# Mutations in a nanobody against an XRE family transcriptional regulator

Target, an XRE family transcriptional regulator: MSKIQNFIKKDIEKNPKLKEKYEQASLNLDAAVLVKDMRKDLGMTQVEFAKYVGKPQSTIGRIEAGNMNVSIGLLNEIANRAHRQVKLVLI

Starting nanobody, numbered sequentially like the target: EVQLVESGGGLVQPGRSLTLSCAASGFSVSIAILGWYRQAPGKQRELVAAIVNDVAAYADSVKGRFTISRDNAKNSIYLQMNSLRPEDTALYYCAAFHSVYQREYWGQGTQVTVSS

This is the structural model for those sequences.
């Protein structure tokens, strides 16, 4: 785990409300990076990519902005249409 | 490709305020974990503030005095520093981290000197 991730976890450890928010926000950002990278690898705009993976553009936009708790099912559908696989690892 | 350029440093008197800015290019600040490090002469570089989405964290030494924020439209990161003390004197670095790829980027830093 990176120094910056440890720093955040240490500071919010005393505040259970913030800990839950951090963990969810971190996962939302991970999904945003992955979806954006798949789109950029295909050389597509958000509109083009949304059509390509069969989702509303607003859904792709929310994911890429880090504003959405993306289900495993949704992430898998998007990845499969982009010729990628999702693998999950616990750390 | 990825660049972080800090600005806003300078010489200020104790008790005064200063705003540091960091312009990011080559990535979007909205999807990174963002932070400010500082390094005082003869000391190790330390994190003083970090933010992920709307969750911010601070070192005890700056809590209540410093505020990290970001502006997604300007693709920029800020550090508002209030009630500055001589021990805040350091080279301040803006940083960005992508946890999926375990990559951290930072700039060259901006000097803050707090002195009478």
């Amino acid at each position: 785990m990176s120094k910056i991730q440890n720093f955040i976890k240490k500071d919010i450890e005393k505040n259970p409300k913030l800990k839950e928010k951090y963990e969810q926000a971190s996962l939302n950002l991970d999904a945003a990076v992955l979806v954006k990278d798949m789109r950029k690898d295909l050389g597509m705009t958000q509109v083009e990519f949304a059509k390509y993976v069969g989702k509303p553009q607003s859904t792709i936009g929310r994911i890429e902005a880090g504003n959405m708790n993306v289900s495993i099912g949704l992430l898998n559908e998007i990845a499969n249409r982009a010729h990628r696989q999702v693998k999950l690892v616990l750390i | 490709e990825v660049q972080l350029v800090e600005s806003g440093g300078g010489l200020v008197q104790p008790g005064r305020s200063l705003t540091l800015s960091c312009a990011a290019s080559g990535f979007s600040v909205s999807i990174a974990i963002l932070g400010w490090y500082r390094q005082a002469p003869g000391k190790q570089r330390e994190l003083v503030a970090a933010i992920v989405n709307d969750v911010a964290a601070y070192a005890d030494s700056v809590k209540g005095r410093f505020t990290i924020s970001r502006d997604n439209a300007k693709n920029s990161i800020y550090l508002q520093m209030n009630s500055l003390r001589p021990e805040d004197t350091a080279l301040y670095y803006c940083a960005a981290f992508h946890s999926v790829y375990q990559r951290e980027y930072w700039g060259q830093g901006t000097q803050v000197t707090v002195s009478s």

All structures and binding outcomes here come from computed models of the complex, not from measurements.

## S99R

With S99R in CDR3, the nanobody is expected to bind about as tightly as the starting template. Ser99 hydrogen-bonds to target Asp30, whereas arginine forms a salt bridge with it and reaches Ser26 and Leu29. Binder Tyr101 loses its hydrogen bond to target Asp37, which may offset the gain. The template stays.

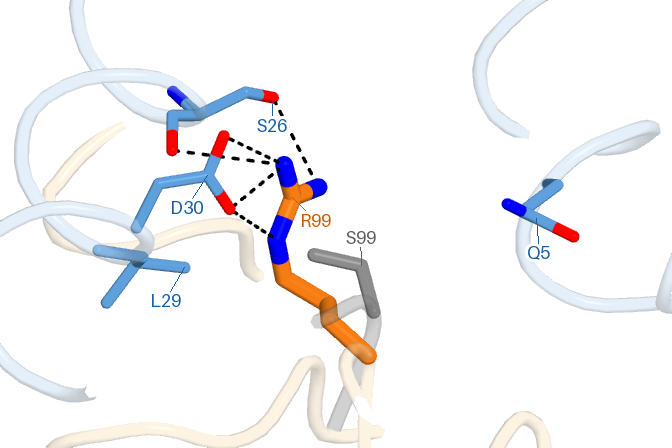
S99R, with the old side chain gray, the new one orange, and target Ser26, Leu29 and Asp30 blue. Here and below, any dashes link polar atoms that lie close in one sampled model; the discussion ignores those that don't recur across predictions.

## V52I

The model suggests that V52I in CDR2 leaves affinity far higher than before. Isoleucine keeps valine's contacts with target Tyr22, Ala25 and Leu29 and adds Ile8 and Ser26, so its extra carbon probably fills this largely hydrophobic patch better. Binder Ser30 also gains a hydrogen bond to the backbone of target Ala65. This mutant becomes the template.

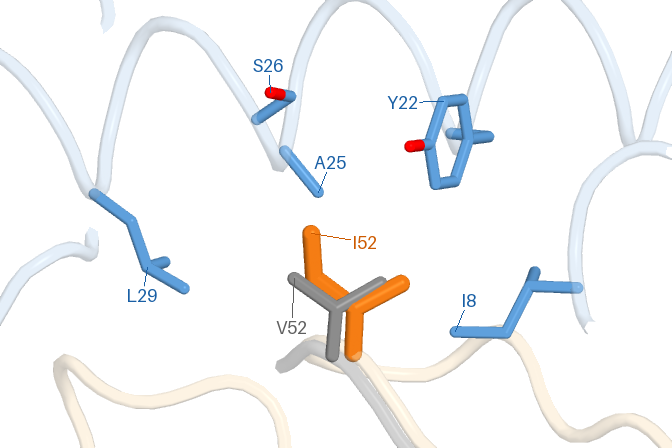
V52I among target Ile8, Tyr22, Ala25 and Leu29.

## N53Q

For the N53Q mutant, predicted binding improves. In CDR2, Asn53 rests against target Ala25. The longer glutamine also reaches Leu29 and hydrogen-bonds to the Gly66 backbone, while binder Asp54 gains a salt bridge with target Lys21. The amide's added reach plausibly helps, and the mutation is carried forward.

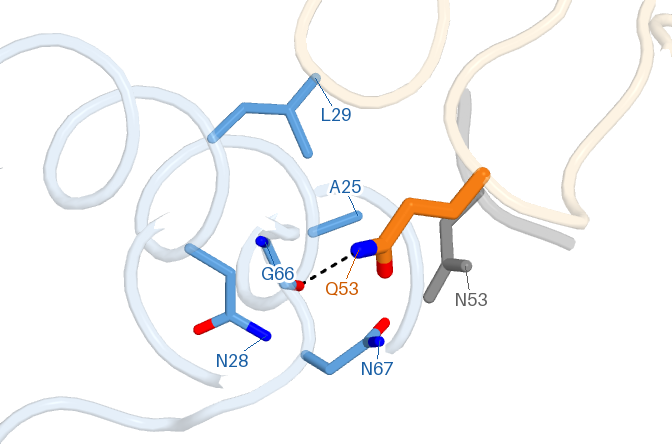
N53Q with target Ala25, Leu29 and Gly66.

## V55L+H98F

The computed affinity of V55L+H98F increases. In CDR2, Val55 touches target Ile12 and Lys21; leucine keeps Ile12 and trades the lysine for the more hydrophobic Leu18 and Tyr22. CDR3 residue 98 only grazes target Val33, before and after. The contacts change at position 55, but neither mutation is tested alone. Both enter the template.

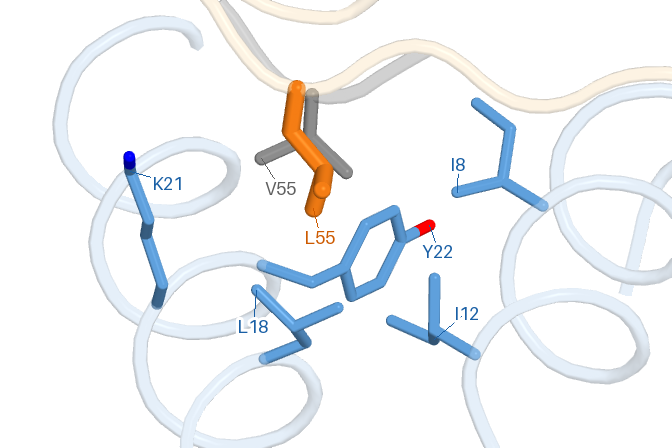
V55L with target Ile12, Leu18, Lys21 and Tyr22.

## I31T+G35K

I31T+G35K, both in CDR1, makes for a far worse binder in the model. Ile31 lies against target Ala32, Val33 and Ala65, a nonpolar surface that the smaller, polar threonine hardly engages. Gly35 skims target Ile4, while lysine adds bulk and charge without finding a steady partner. Either mutation could be responsible, and neither is kept.

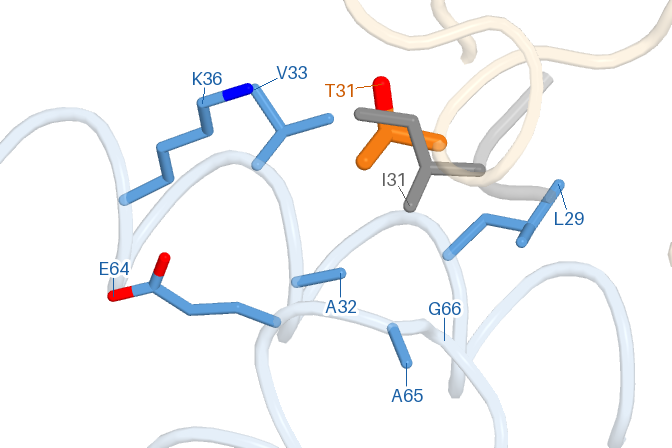
I31T with target Ala32, Val33 and Ala65.

## Q102N

In the case of Q102N, predicted binding holds about level. Neither amide makes a lasting target contact from this CDR3 position, which probably explains why shortening it matters little. The template is unchanged.

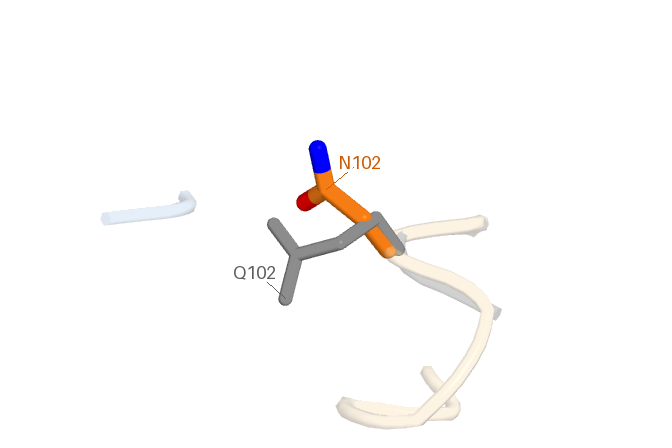
Q102N, with no target residue near enough to draw.

## L55I+A57P

With L55I+A57P in CDR2, the nanobody is expected to bind about as tightly as before. Residue 55 keeps target Tyr22 but exchanges Ile12 and Leu18 for Lys21. Proline keeps alanine's contacts with target Phe7 and Asp11 and swaps Ile8 for Tyr22. Packing seems merely redistributed, and the template stays.

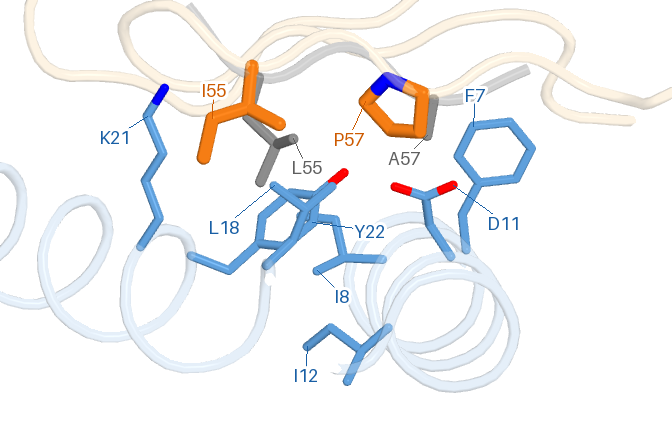
L55I and A57P with target Phe7, Asp11, Lys21 and Tyr22.

## A57P+F97L

The model suggests that A57P+F97L leaves affinity roughly where it was. Proline again trades target Ile8 for Tyr22. In CDR3, leucine covers target Ser2, Ile4 and Gln5 as Phe97 does, so an aromatic ring may be unnecessary there. The pair is not adopted.

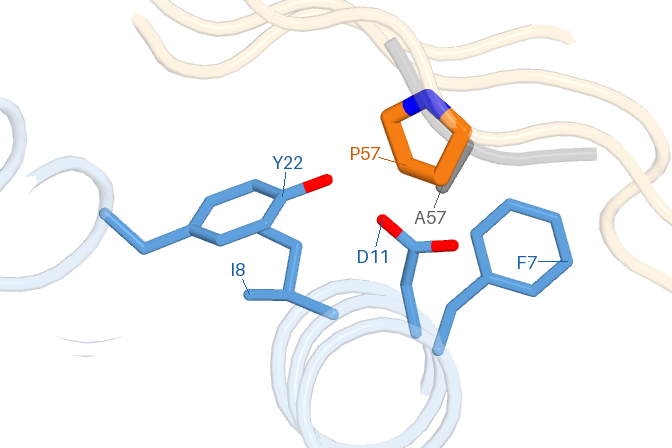
A57P with target Phe7, Ile8, Asp11 and Tyr22.

## A57P

For A57P alone, predicted binding persists almost unchanged. Besides the same exchange of target Ile8 for Tyr22, binder Ile33 picks up target Ile8 and binder Ala50 loses target Ile4. Gains and losses appear to balance, which also implies that L55I and F97L are nearly neutral alongside proline. The template keeps Ala57.

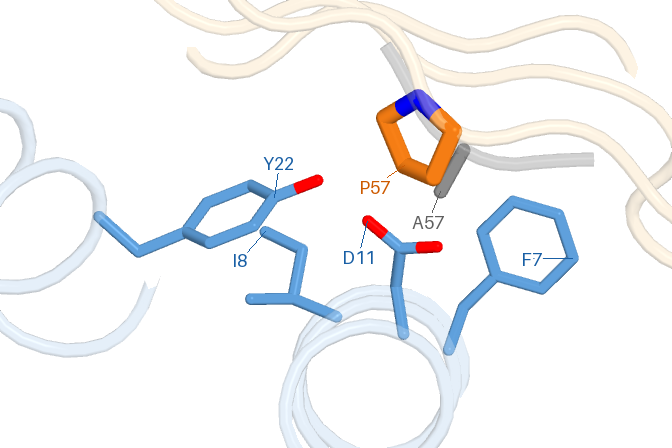
A57P beside target Phe7, Ile8, Asp11 and Tyr22.

## A57H

The A57H mutant's modelled affinity decreases. Histidine hydrogen-bonds to target Asp11 but gives up alanine's contact with Phe7. Nearby, binder Ile52 loses target Ile8, and binder Asp54 loses its salt bridge. The bulky ring may unsettle CDR2 more than a hydrogen bond can repay, and it is dropped.

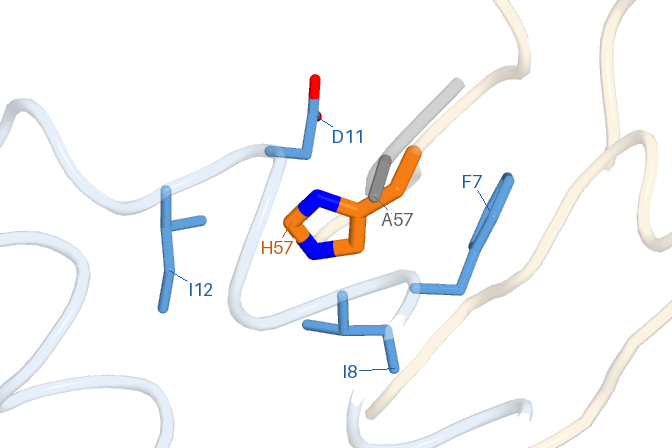
A57H with target Phe7, Ile8 and Asp11.

## I33Y+V100K

I33Y+V100K makes for a much poorer predicted binder. In CDR1, Ile33 touches target Ile4; tyrosine extends to Tyr22 and Leu29 and hydrogen-bonds to Gln5 and Ser26. However, binder Ala50 and Phe97 both lose target Ile4, possibly through crowding. In CDR3, Lys100 retains target Val33 and Leu34 but loses valine's contact with Asp30, despite their opposite charges. The two effects cannot be separated, and the template stays.

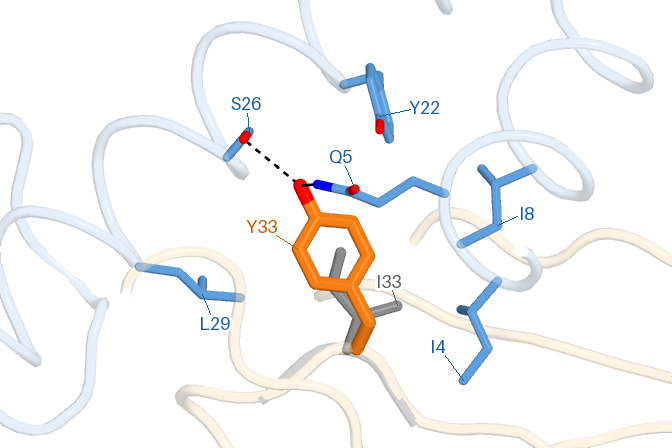
I33Y with target Ile4, Gln5, Tyr22 and Ser26.

## A57P+S99R

As for A57P+S99R, computed binding improves. Proline sits on target Phe7 and Asp11, without alanine's Ile8 contact. In this template Ser99 only brushes target Gln5 and Asp30, whereas arginine lies against Ser26 and forms a salt bridge with Asp30.

Since A57P alone changes little, arginine appears to supply the gain. S99R is about neutral in the starting nanobody, though, so it may need the proline or the earlier mutations. Both join the template.

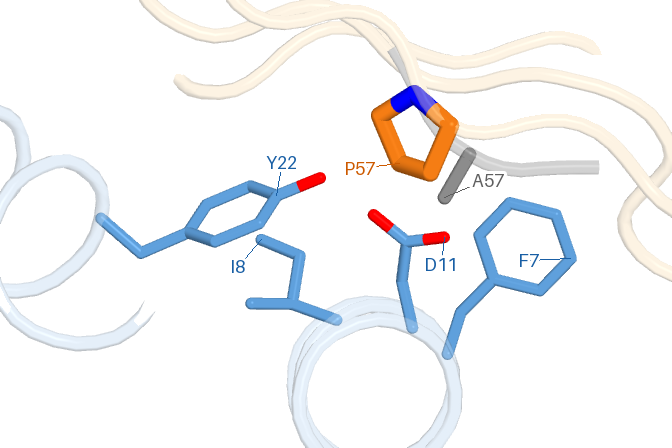
A57P near target Phe7, Ile8, Asp11 and Tyr22.

## F97V

With F97V, the nanobody is expected to bind less tightly. Valine still touches target Ser2 and Ile4 but loses Gln5, and binder Glu104 loses target Ile4. Valine is probably too short for a surface that phenylalanine and leucine both span. The template keeps Phe97.

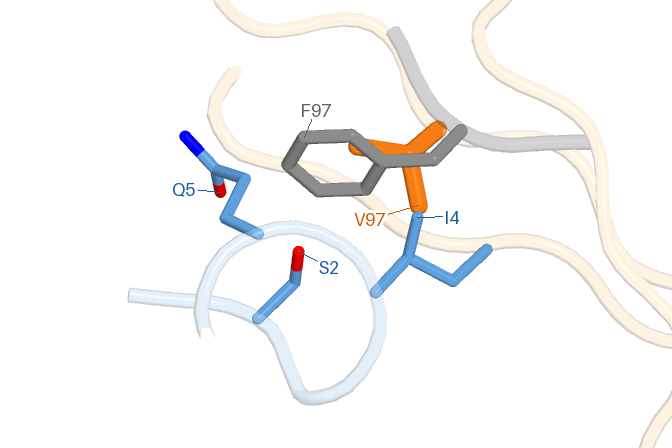
F97V with target Ser2, Ile4 and Gln5.

## Y58N+F97R

The model suggests that Y58N+F97R leaves affinity far lower. CDR2 residue 58 has only glancing contact with target Phe7 in either form. Arg97 merely skims target Ser2 and Ile4 and misses Gln5, while binder Ile52 loses target Tyr22 and Ser26. This fits a need for a hydrophobic residue at 97, although Y58N may contribute. Neither is kept.

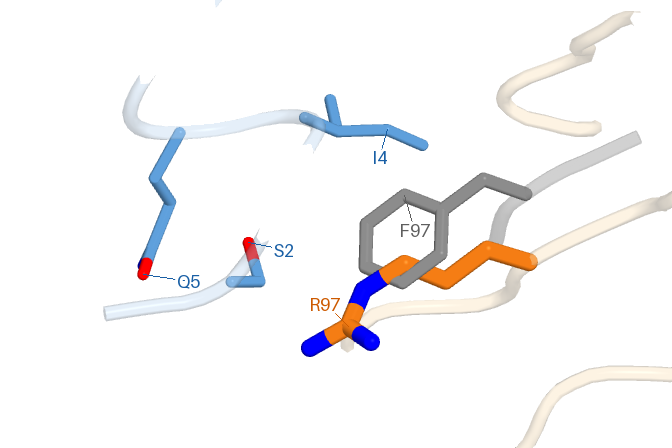
F97R with target Ser2, Ile4 and Gln5.

## I31K

For the I31K mutant, predicted binding stays much the same. Lysine preserves isoleucine's contacts with target Ala32 and Val33, reaches Lys36, and forms a salt bridge and a backbone hydrogen bond with Glu64. Binder Asp54 loses its salt bridge to target Lys21, perhaps cancelling the benefit. The template keeps Ile31.

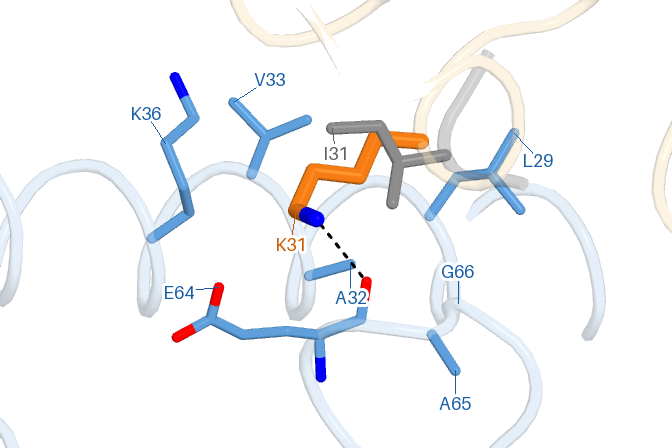
I31K with target Ala32, Val33, Lys36 and Glu64.

## S30Y

The S30Y mutant's computed affinity decreases. In CDR1, tyrosine still touches target Ala65 but lacks serine's hydrogen bond to its backbone, and binder Asp54 loses its salt bridge. A small hydroxyl side chain seems better placed for this backbone contact, and Ser30 stays.

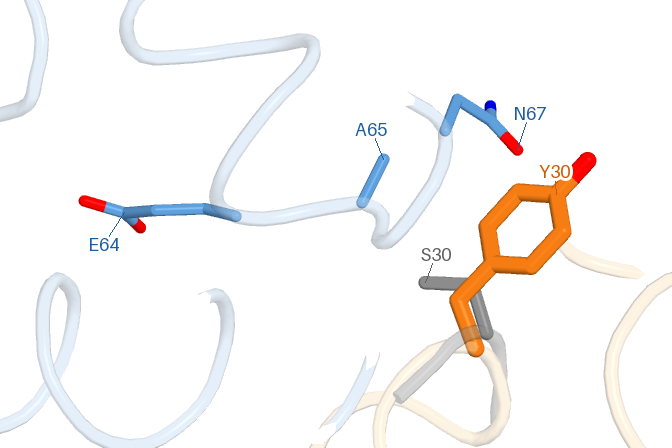
S30Y with target Glu64, Ala65 and Asn67.

## V52I+N53Q+V55L+A57P+H98F+S99R

The best design overall: EVQLVESGGGLVQPGRSLTLSCAASGFSVSIAILGWYRQAPGKQRELVAAIIQDLAPYADSVKGRFTISRDNAKNSIYLQMNSLRPEDTALYYCAAFFRVYQREYWGQGTQVTVSS

It carries these six mutations and is predicted to bind far better than the starting nanobody, with a confidently modelled interface.

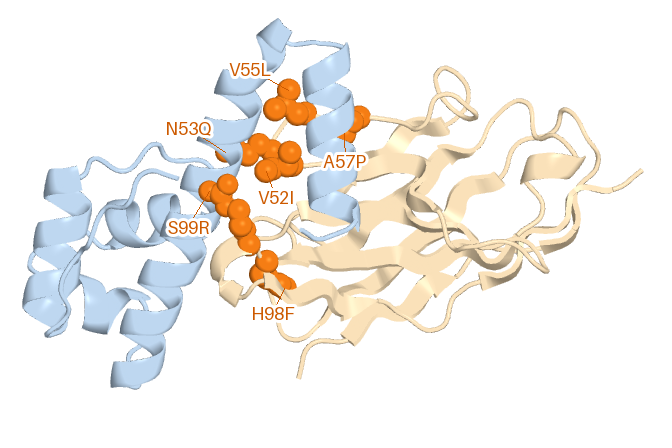
The final complex, with the target pale blue, the binder pale orange and mutated side chains as orange spheres.

## What the target wants from a binder

The predictions favor closely fitted hydrophobic side chains against the target's helices. The clearest case is binder Ile52, on target Tyr22, Ala25 and Leu29. Around it they favor leucine or isoleucine at 55, compact alanine or proline at 57 against target Phe7, and phenylalanine or leucine at 97 over target Ser2, Ile4 and Gln5. Position 31 accepts isoleucine or lysine, both of which cover target Ala32 and Val33.

The favored polar residues match their partners' reach: serine at 30 for the target's Ala65 backbone, glutamine at 53 near target Asn28 and Asn67, and, alongside the other retained mutations, arginine at 99 for target Asp30.

The predictions disfavor tyrosine at 30, histidine at 57 and valine at 97, and strongly disfavor the pairs I31T+G35K, I33Y+V100K and Y58N+F97R. New hydrogen bonds or salt bridges often bring no predicted gain when existing contacts are lost with them.